Student: The target is an NHR domain-containing protein from Tetraodon nigroviridis, possibly just one domain: HSCGGSCLGPLTFHCQVLGDKVSLSHGCRLATRMESTFKNGLVFSSRPVSLKEKIHLKVVRSAPNWHGALRVGFTSVHPAGRSLPLAPMAIPDLSEKPNHWAAAVHESYCTAGSELKFWVSSGGKMFLHVNDKDLEILQGVDVSKPLWAMIDIYGQTSSIFL

The starting binder is a nanobody: QVQLQESGGGLVQAGGSLRLSCAASGNISSIYFMGWYRQAPGKERELVAGIKRSGRTYYADSVKGRFTISRDNAKNTVYLQMNSLKPEDTAVYYCAVDAGGSRDSVVTRFYWGQGTQVTVSS

Modelled complex:
């Protein structure tokens, strides 16, 4: 949507570096985690994201038999440098390590059809847009390095579209 | 902001019972979910049982009918009564709590206990 004269096209998920229970479709824009588990749903953006670039997610499917919902954040660790299988959960398995920042979104905001946006400011603050409100949800993101979006298709959240 | 204290683990013979306890302290008014997860050596951590503030409960299929989760609201303590224990229930059991944020509860914070060992001998 914010594509001007130098548009990179829609943001996609990294096609190779995926949580153990994730499958991709629709040109790496639709990510689905197996509903038989609450975990192993990590995905990353296919490229670094810009400061203030709004990462737009649509929740396509939600399975109410688990607790919790998607986690969103950023990392300065290049996805291609990661070993498979990936960590089972963004929180706590990555969020307590250097160069990872993640926040959990309450499950009531992650029902099927929900749209969320998140981004990082030049000051290292992470924001979430949901229900027509912009909320600061985290701070201290290291903006001196390239950042990839980090998303955990966790718990009740089972399918998301970029 | 939330501290968790687990107790009640130990060694028990197959067919026996144990009761796990987890007391939450700190900023406890925002807690909307309390539960138990377990992890056996070489296995992935799994959700065993959970209870929401509403009283709604969840159980893994492998423990239904044998385990009961309950909550003492006055003590902010969650219990897991484990009956008819089997050797495959052997694991470290972790208390976990999910708490809403202070403003509008859009972002949550998930807290893990240190874990308590349960060993079921045959």
């Amino acid at each position: 949507h914010s594509c001007g004269g130098s548009c990179l096209g829609p943001l996609t998920f990294h096609c190779q570096v995926l949580g153990d229970k994730v499958s991709l479709s629709h040109g790496c824009r639709l990510a689905t985690r197996m509903e038989s588990t609450f975990k192993n749903g990590l995905v990353f953006s296919s490229r670094p994201v810009s400061l203030k670039e709004k990462i737009h997610l649509k929740v396509v499917r939600s399975a109410p038999n688990w607790h919790g919902a998607l986690r969103v954040g950023f990392t300065s660790v290049h996805p291609a440098g990661r070993s498979l299988p990936l960590a089972p959960m963004a929180i706590p398995d990555l969020s307590e390590k250097p160069n990872h920042w993640a926040a959990a979104v309450h499950e009531s905001y992650c029902t099927a059809g929900s749209e969320l946006k998140f981004w990082v400011s030049s000051g290292g603050k992470m924001f979430l847009h949901v229900n027509d409100k912009d909320l600061e949800i985290l701070q201290g993101v290291d903006v001196s390095k390239p950042l990839w979006a980090m998303i955990d298709i966790y718990g009740q959240t089972s399918s998301i579209f970029l | 902001q939330v501290q968790l204290q687990e107790s009640g683990g130990g060694l028990v013979q197959a067919g026996g019972s144990l009761r796990l306890s987890c007391a939450a302290s700190g900023n406890i008014s925002s807690i909307y979910f309390m539960g138990w997860y377990r992890q056996a050596p070489g296995k992935e951590r799994e959700l065993v049982a959970g209870i929401k503030r509403s009283g709604r409960t969840y159980y893994a299929d492998s423990v239904k009918g044998r385990f009961t989760i309950s909550r003492d609201n006055a003590k902010n303590t969650v219990y897991l009564q484990m009956n008819s224990l089997k050797p495959e229930d052997t694991a470290v059991y972790y208390c976990a709590v999910d708490a809403g944020g202070s403003r509008d509860s859009v972002v949550t914070r998930f807290y893990w206990g240190q874990g308590t060992q349960v060993t079921v001998s045959s």

Where does it sit?

Tutor: On a site spanning target loop residues such as Trp66, His67 and His106, strand residues including Arg71 and Ala104, and helical Tyr109. Numbering is sequential along each chain, not an antibody scheme. All structures and binding effects here are computed and would need confirming by experiment.

Student: I'll name binder residues as mutation sites and target residues as their contacts. Take phenylalanine in place of Tyr58, valine in place of Thr108 and isoleucine in place of Phe110. In CDR2, Tyr58 grazes Asn65 and Trp66. In CDR3, Thr108 pairs backbones with Ala104 and touches His106, while Phe110 brushes His67 and Arg71.

Tutor: This candidate is predicted to bind better and becomes the baseline. Phe58 rests on Trp66, Val108 adds packing against Ala104, and Ile110 reaches Ile91. Closer hydrophobic fit probably helps, though no single mutation can be credited.

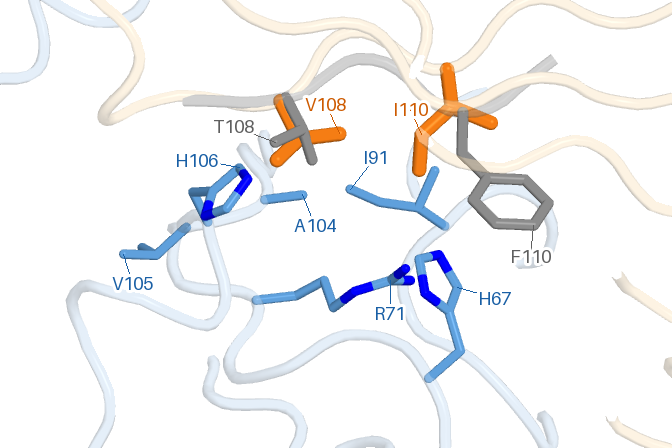
Valine at 108 and isoleucine at 110 (old side chains gray, new orange), with target Ile91, Ala104 and His106 (blue). Here and below, any dashes link polar atoms that lie close in one sampled model; only those that persist from model to model count as bonds in the text.

Student: And glutamate in place of CDR3's Asp98, which touches and hydrogen-bonds to His67?

Tutor: The calculation favors it, so it is kept. Those contacts persist, and binder Tyr37 gains a hydrogen bond to target Tyr154. The longer side chain may let the interface settle more comfortably.

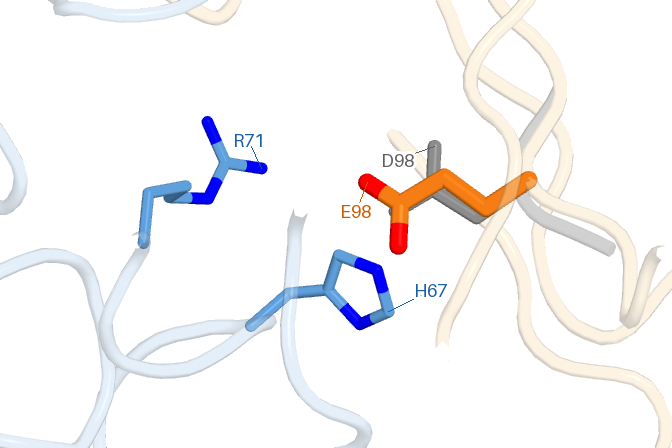
Glutamate at 98, with target His67 and Arg71.

Student: What about aspartate in place of CDR1's Tyr32, which lies against His106?

Tutor: Predicted binding is about the same, and the baseline stays. Asp32 makes no lasting contact, suggesting the ring contributes little.

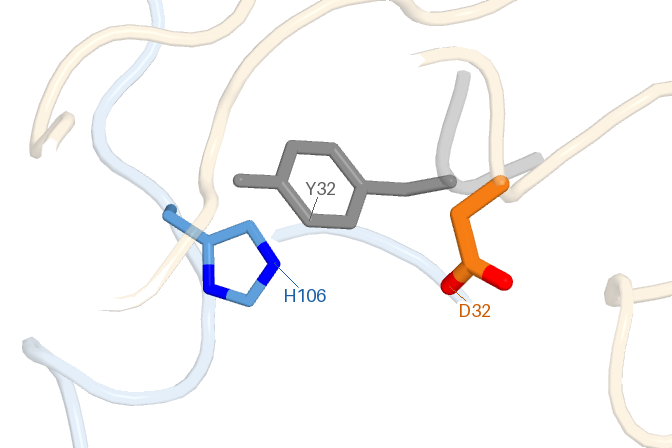
Aspartate at 32, with target His106.

Student: Suppose that mutation comes with serine in place of Arg53 in CDR2 and phenylalanine in place of Gly100 in CDR3, where neither original has a steady partner.

Tutor: By the model, this is more likely to bind, and all three carry forward. Phe100 packs against His106, and Asp32 hydrogen-bonds to it despite the target's nearby, like-charged Glu107. Ser53 stays free, so engaging His106 is the likelier explanation.

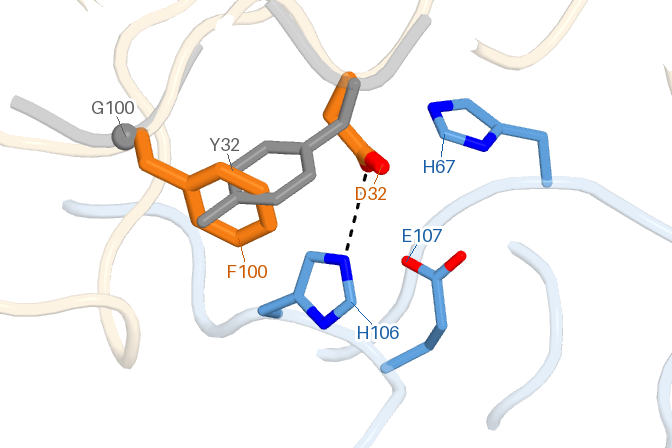
Aspartate at 32 and phenylalanine at 100, with target His67, His106 and Glu107.

Student: How about isoleucine in place of CDR3's Ser105, which hydrogen-bonds to Tyr109?

Tutor: The calculation has no real preference, so serine stays. Isoleucine leans on Tyr109, apparently an even trade for the hydrogen bond.

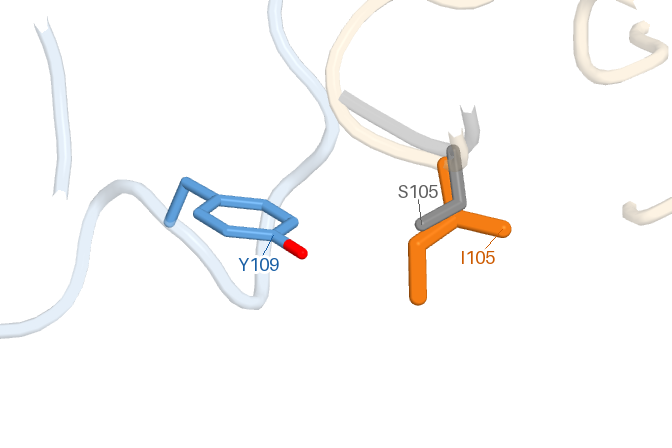
Isoleucine at 105, with target Tyr109.

Student: And glycine in place of Phe100, the ring against His106?

Tutor: That is predicted to bind worse. The ring's contact disappears, as do binder Asp32's bond to His106 and binder Val108's packing on Ala104. Phe100 seems to support neighboring contacts too, and it stays.

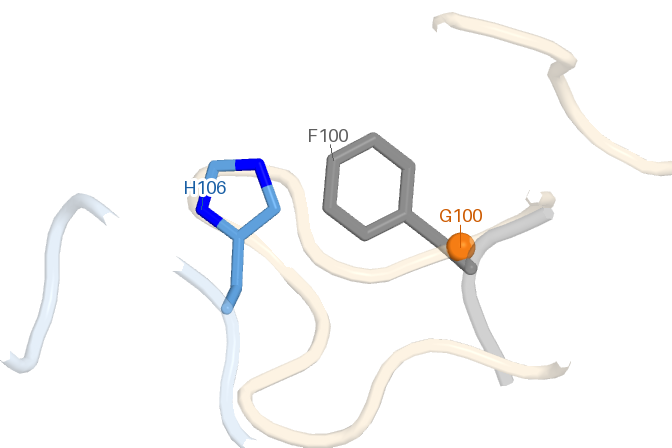
Glycine at 100, with target His106.

Student: Consider asparagine in place of Phe58, serine in place of Phe100 and isoleucine in place of Ser105. Phe58 touches Trp66 and His67; the others contact His106 and Tyr109, respectively.

Tutor: The calculation strongly disfavors this candidate. Asn58 bonds to Asn65's backbone, Ser100 has no steady partner, and Ile105 only skims His106 and Tyr109. Losing both aromatic contacts is the probable cost.

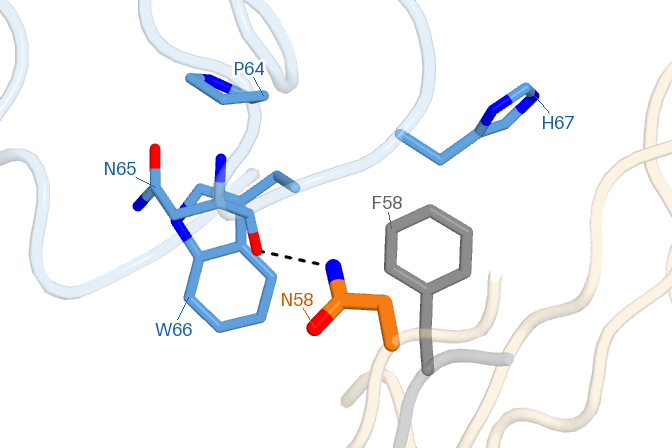
Asparagine at 58, with target Asn65, Trp66 and His67.

Student: What of glycine in place of Ser54 in CDR2, with leucine in place of Gly101 and glycine in place of Ser102 in CDR3? None holds a contact.

Tutor: Predicted binding hardly moves, so none is kept. Leu101 reaches Ile137, while both glycines remain unengaged.

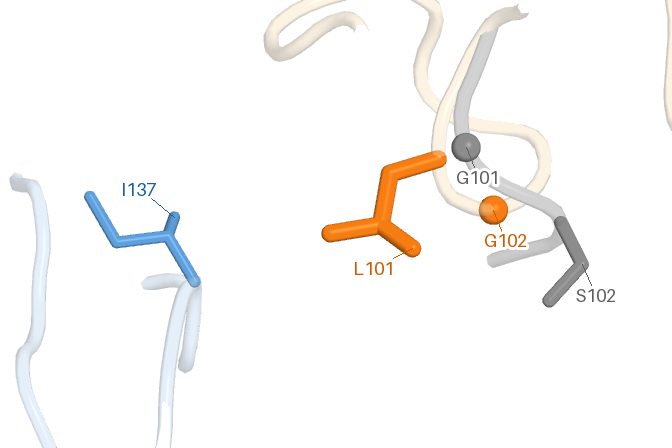
Leucine at 101 and glycine at 102, with target Ile137.

Student: And just glycine in place of the unengaged Ser102?

Tutor: The model rates it level with the baseline. Glycine finds no partner either, which may explain the indifference.

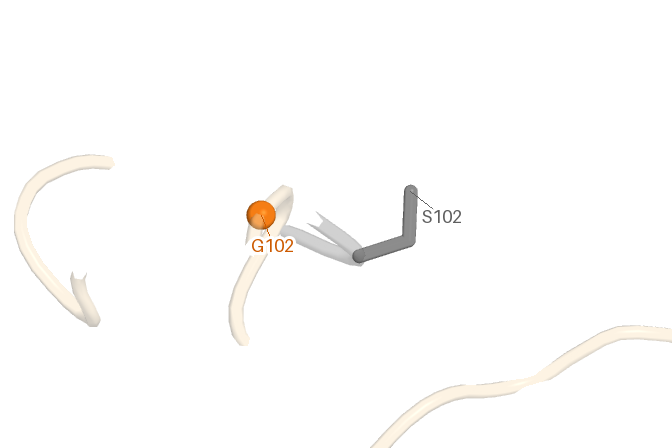
Glycine at 102, with no target residue close enough to draw.

Student: Then just leucine in place of Gly101, also unengaged?

Tutor: It is about equally likely to bind, by the model, and the baseline stands. Leucine again meets Ile137, so an added contact need not bring a gain.

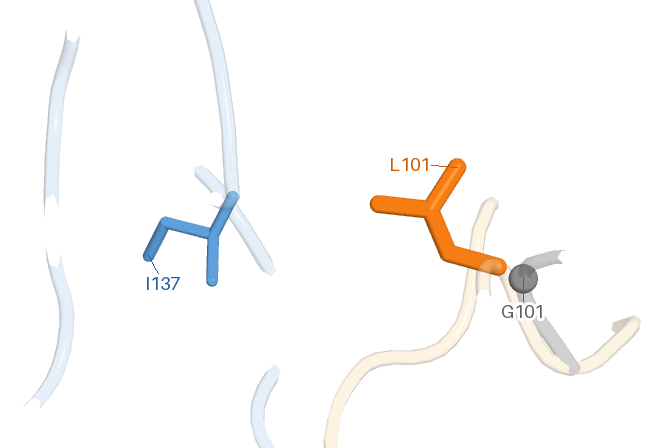
Leucine at 101, with target Ile137.

Student: Take tyrosine in place of Phe58, glycine in place of Phe100 and glutamate in place of Ile110. The rings cover Trp66, His67 and His106; Ile110 touches Ile91 and Ala104.

Tutor: This is predicted to bind much worse. Tyr58 keeps its partners, but Gly100 and binder Asp32 both lose His106. Glu110 retains Ile91 and forms a salt bridge with Arg71, yet leaves Ala104. The bridge apparently cannot repay the lost packing.

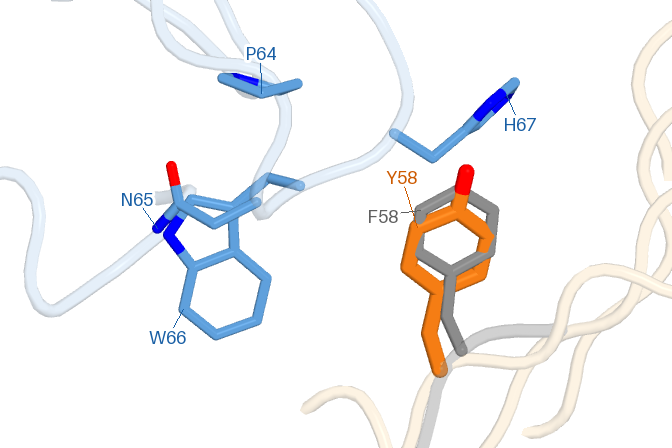
Tyrosine at 58, with target Trp66 and His67.

Student: Now tyrosine in place of Ser29 and of Phe33 in CDR1, glycine in place of Ser54, and isoleucine in place of Ser105? Phe33 touches His67, Ser105 bonds to Tyr109, and the others are free.

Tutor: The calculation favors this set, making it the baseline. Tyr33 keeps His67, Ile105 lies against Tyr109, and Tyr29 and Gly54 remain free. Binder Glu98 gains a salt bridge to Arg71, and binder Asp32 no longer crowds Glu107, though the Tyr37 bond and Val108's packing on Ala104 lapse. Better charge pairing may be responsible, but which mutation brings it is unclear.

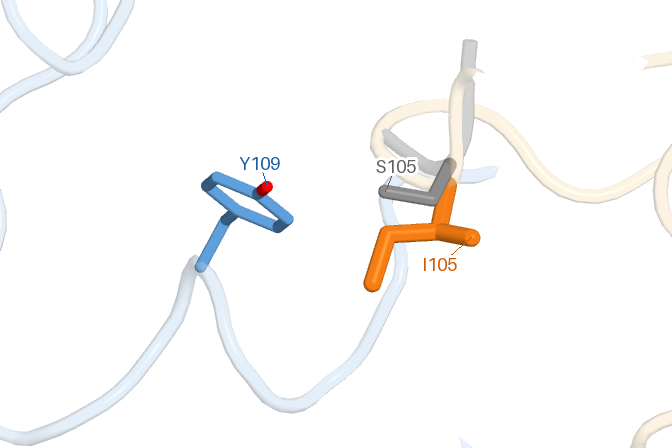
Isoleucine at 105, with target Tyr109.

Student: What about asparagine in place of Tyr33, lysine in place of Phe58, aspartate in place of Glu98 and arginine in place of CDR3's Asp104? The first three share His67, Phe58 also meets Trp66, Glu98 pairs with Arg71, and Asp104 touches Leu135.

Tutor: Binding is far less likely, by the model. Asn33, Lys58 and Arg104 retain those partners, and Lys58 adds Asn65, but Asp98 loses its contacts. That loss may contribute, along with several elsewhere in the interface.

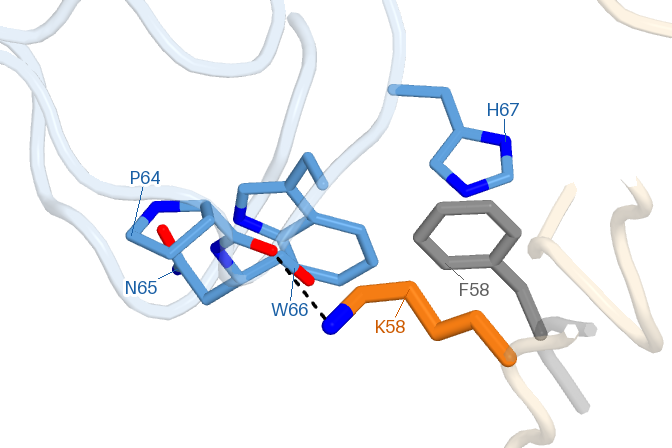
Lysine at 58, with target Asn65, Trp66 and His67.

Student: Within CDR3, consider phenylalanine in place of Ile105 and of Ile110, tyrosine in place of Val106, and isoleucine in place of Val107. The isoleucines touch Tyr109, Ile91 and Ala104. Val106 pairs backbones with His106 and meets Tyr109, Val130 and Leu135; Val107 meets Ile137.

Tutor: The calculation heavily disfavors it. Tyr106 adds target Lys133 and Ile107 adds target Val105, but Phe105 only grazes His106 and Tyr109, and Phe110 loses Ala104. This stretch may lack room for so much bulk.

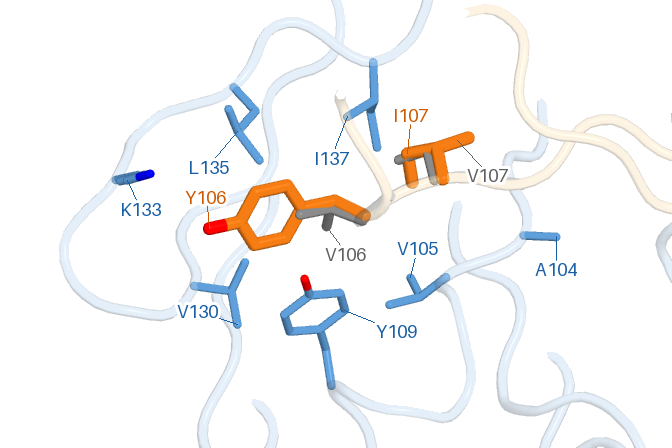
Tyrosine at 106 and isoleucine at 107, with target Tyr109, Val130, Leu135 and Ile137.

Student: And phenylalanine in place of Tyr33, tyrosine in place of Phe58, threonine in place of Val108 and glutamate in place of Ile110? Between them, the rings contact Trp66 and His67, and the others Ile91, Ala104 and His106.

Tutor: Much worse binding is predicted. The rings keep their partners, but Thr108 loses His106, and Glu110 again trades Ala104 for Arg71. Polar side chains probably suit this patch poorly.

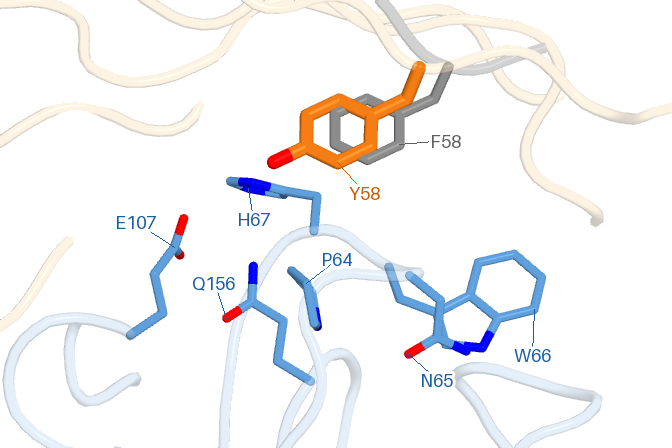
Tyrosine at 58, with target Trp66, His67 and Gln156.

Student: How about arginine in place of Glu98, tryptophan in place of Phe100 and tyrosine in place of Val108? Glu98 holds His67 and Arg71, the others touch His106, and Val108 bonds to Ala104.

Tutor: It is strongly disfavored by the calculation, which cannot place the binder reliably. With no contacts to read, repulsion from Arg71 and crowding around His106 are only guesses.

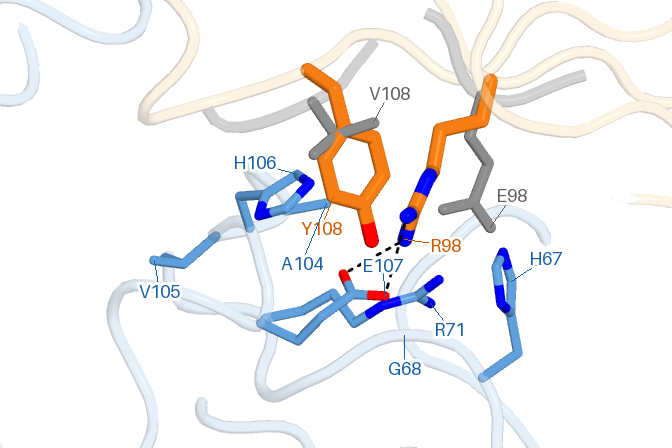
Tyrosine at 108 and arginine at 98, with target His67, Arg71 and His106.

Student: What of glycine in place of Glu98, valine in place of Ile105 and isoleucine in place of Val108? Ile105 rests on Tyr109, and the others have the partners just described.

Tutor: This candidate is predicted to bind worse. Val105 keeps Tyr109, Ile108 shifts its packing from His106 to Ala104, and Gly98 holds nothing. Losing the glutamate's contacts is a plausible cause.

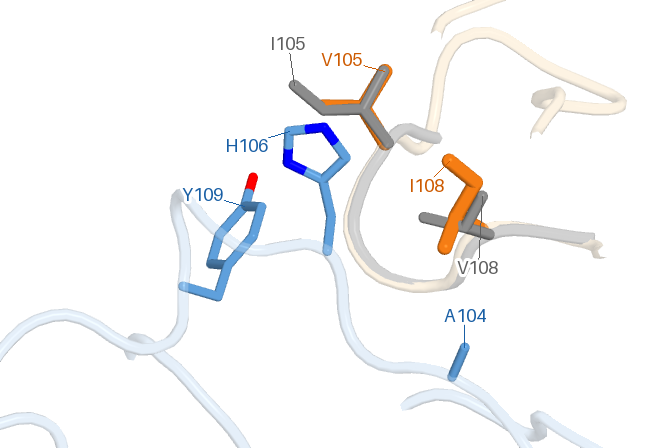
Isoleucine at 108 and valine at 105, with target Ala104, His106 and Tyr109.

Student: And leucine in place of Tyr33, lysine in place of Glu98 and alanine in place of Val108? Together, the originals contact His67, Arg71, Ala104 and His106.

Tutor: The model makes binding far less likely and yields no trustworthy arrangement. Positive charge near Arg71 and reduced packing could both hurt, but no contacts confirm that.

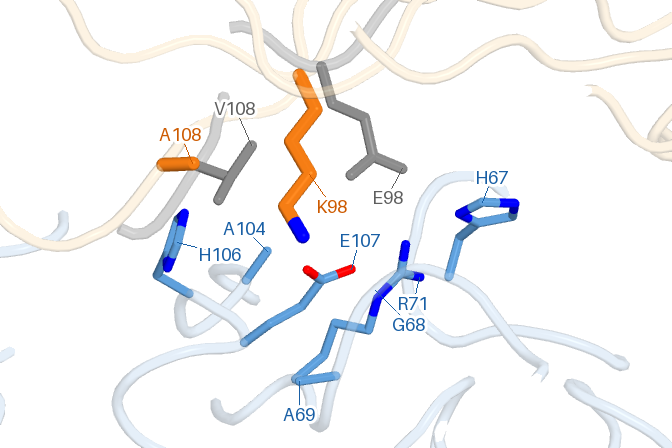
Lysine at 98 and alanine at 108, with target His67, Arg71 and Ala104.

Student: Which design comes out best?

Tutor: The baseline carrying Tyr29, Asp32, Tyr33, Ser53, Gly54, Phe58, Glu98, Phe100, Ile105, Val108 and Ile110. It is predicted to bind far better than the start, with a confidently modelled interface: QVQLQESGGGLVQAGGSLRLSCAASGNIYSIDYMGWYRQAPGKERELVAGIKSGGRTFYADSVKGRFTISRDNAKNTVYLQMNSLKPEDTAVYYCAVEAFGSRDIVVVRIYWGQGTQVTVSS

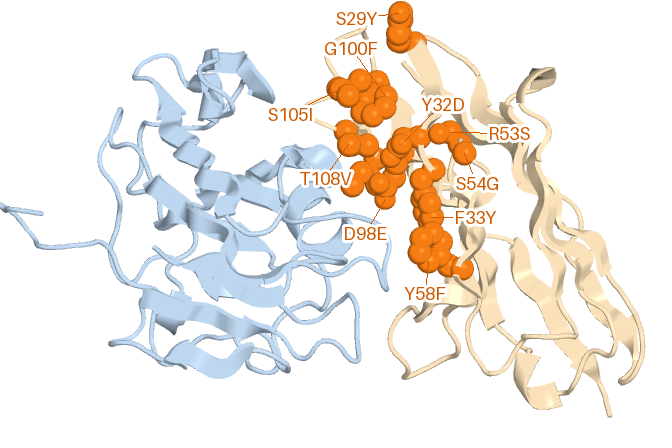
The whole complex, with the target pale blue, the binder pale orange and side chains that differ from the start as orange spheres.

Student: So what does this target want from a binder?

Tutor: The predictions favor a CDR3 whose backbone at 106 and 108 pairs with target His106 and Ala104, with valines at 106 to 108 and isoleucine at 110 for hydrophobic packing. Single mutations most clearly support glutamate at 98, beside target His67 and Arg71, and phenylalanine at 100, against His106. Binder rings at 33 and 58 cover the target's Trp66 and His67 loop, while framework Tyr37, Glu44, Arg45, Leu47 and Trp112 extend the interface.

The predictions argue against removing the ring at 100. On the weaker evidence of combined mutations, they also discourage glycine or positive charge at 98, nonaromatic polar residues at 58, glutamate at 110, and several bulky aromatics along 105 to 110.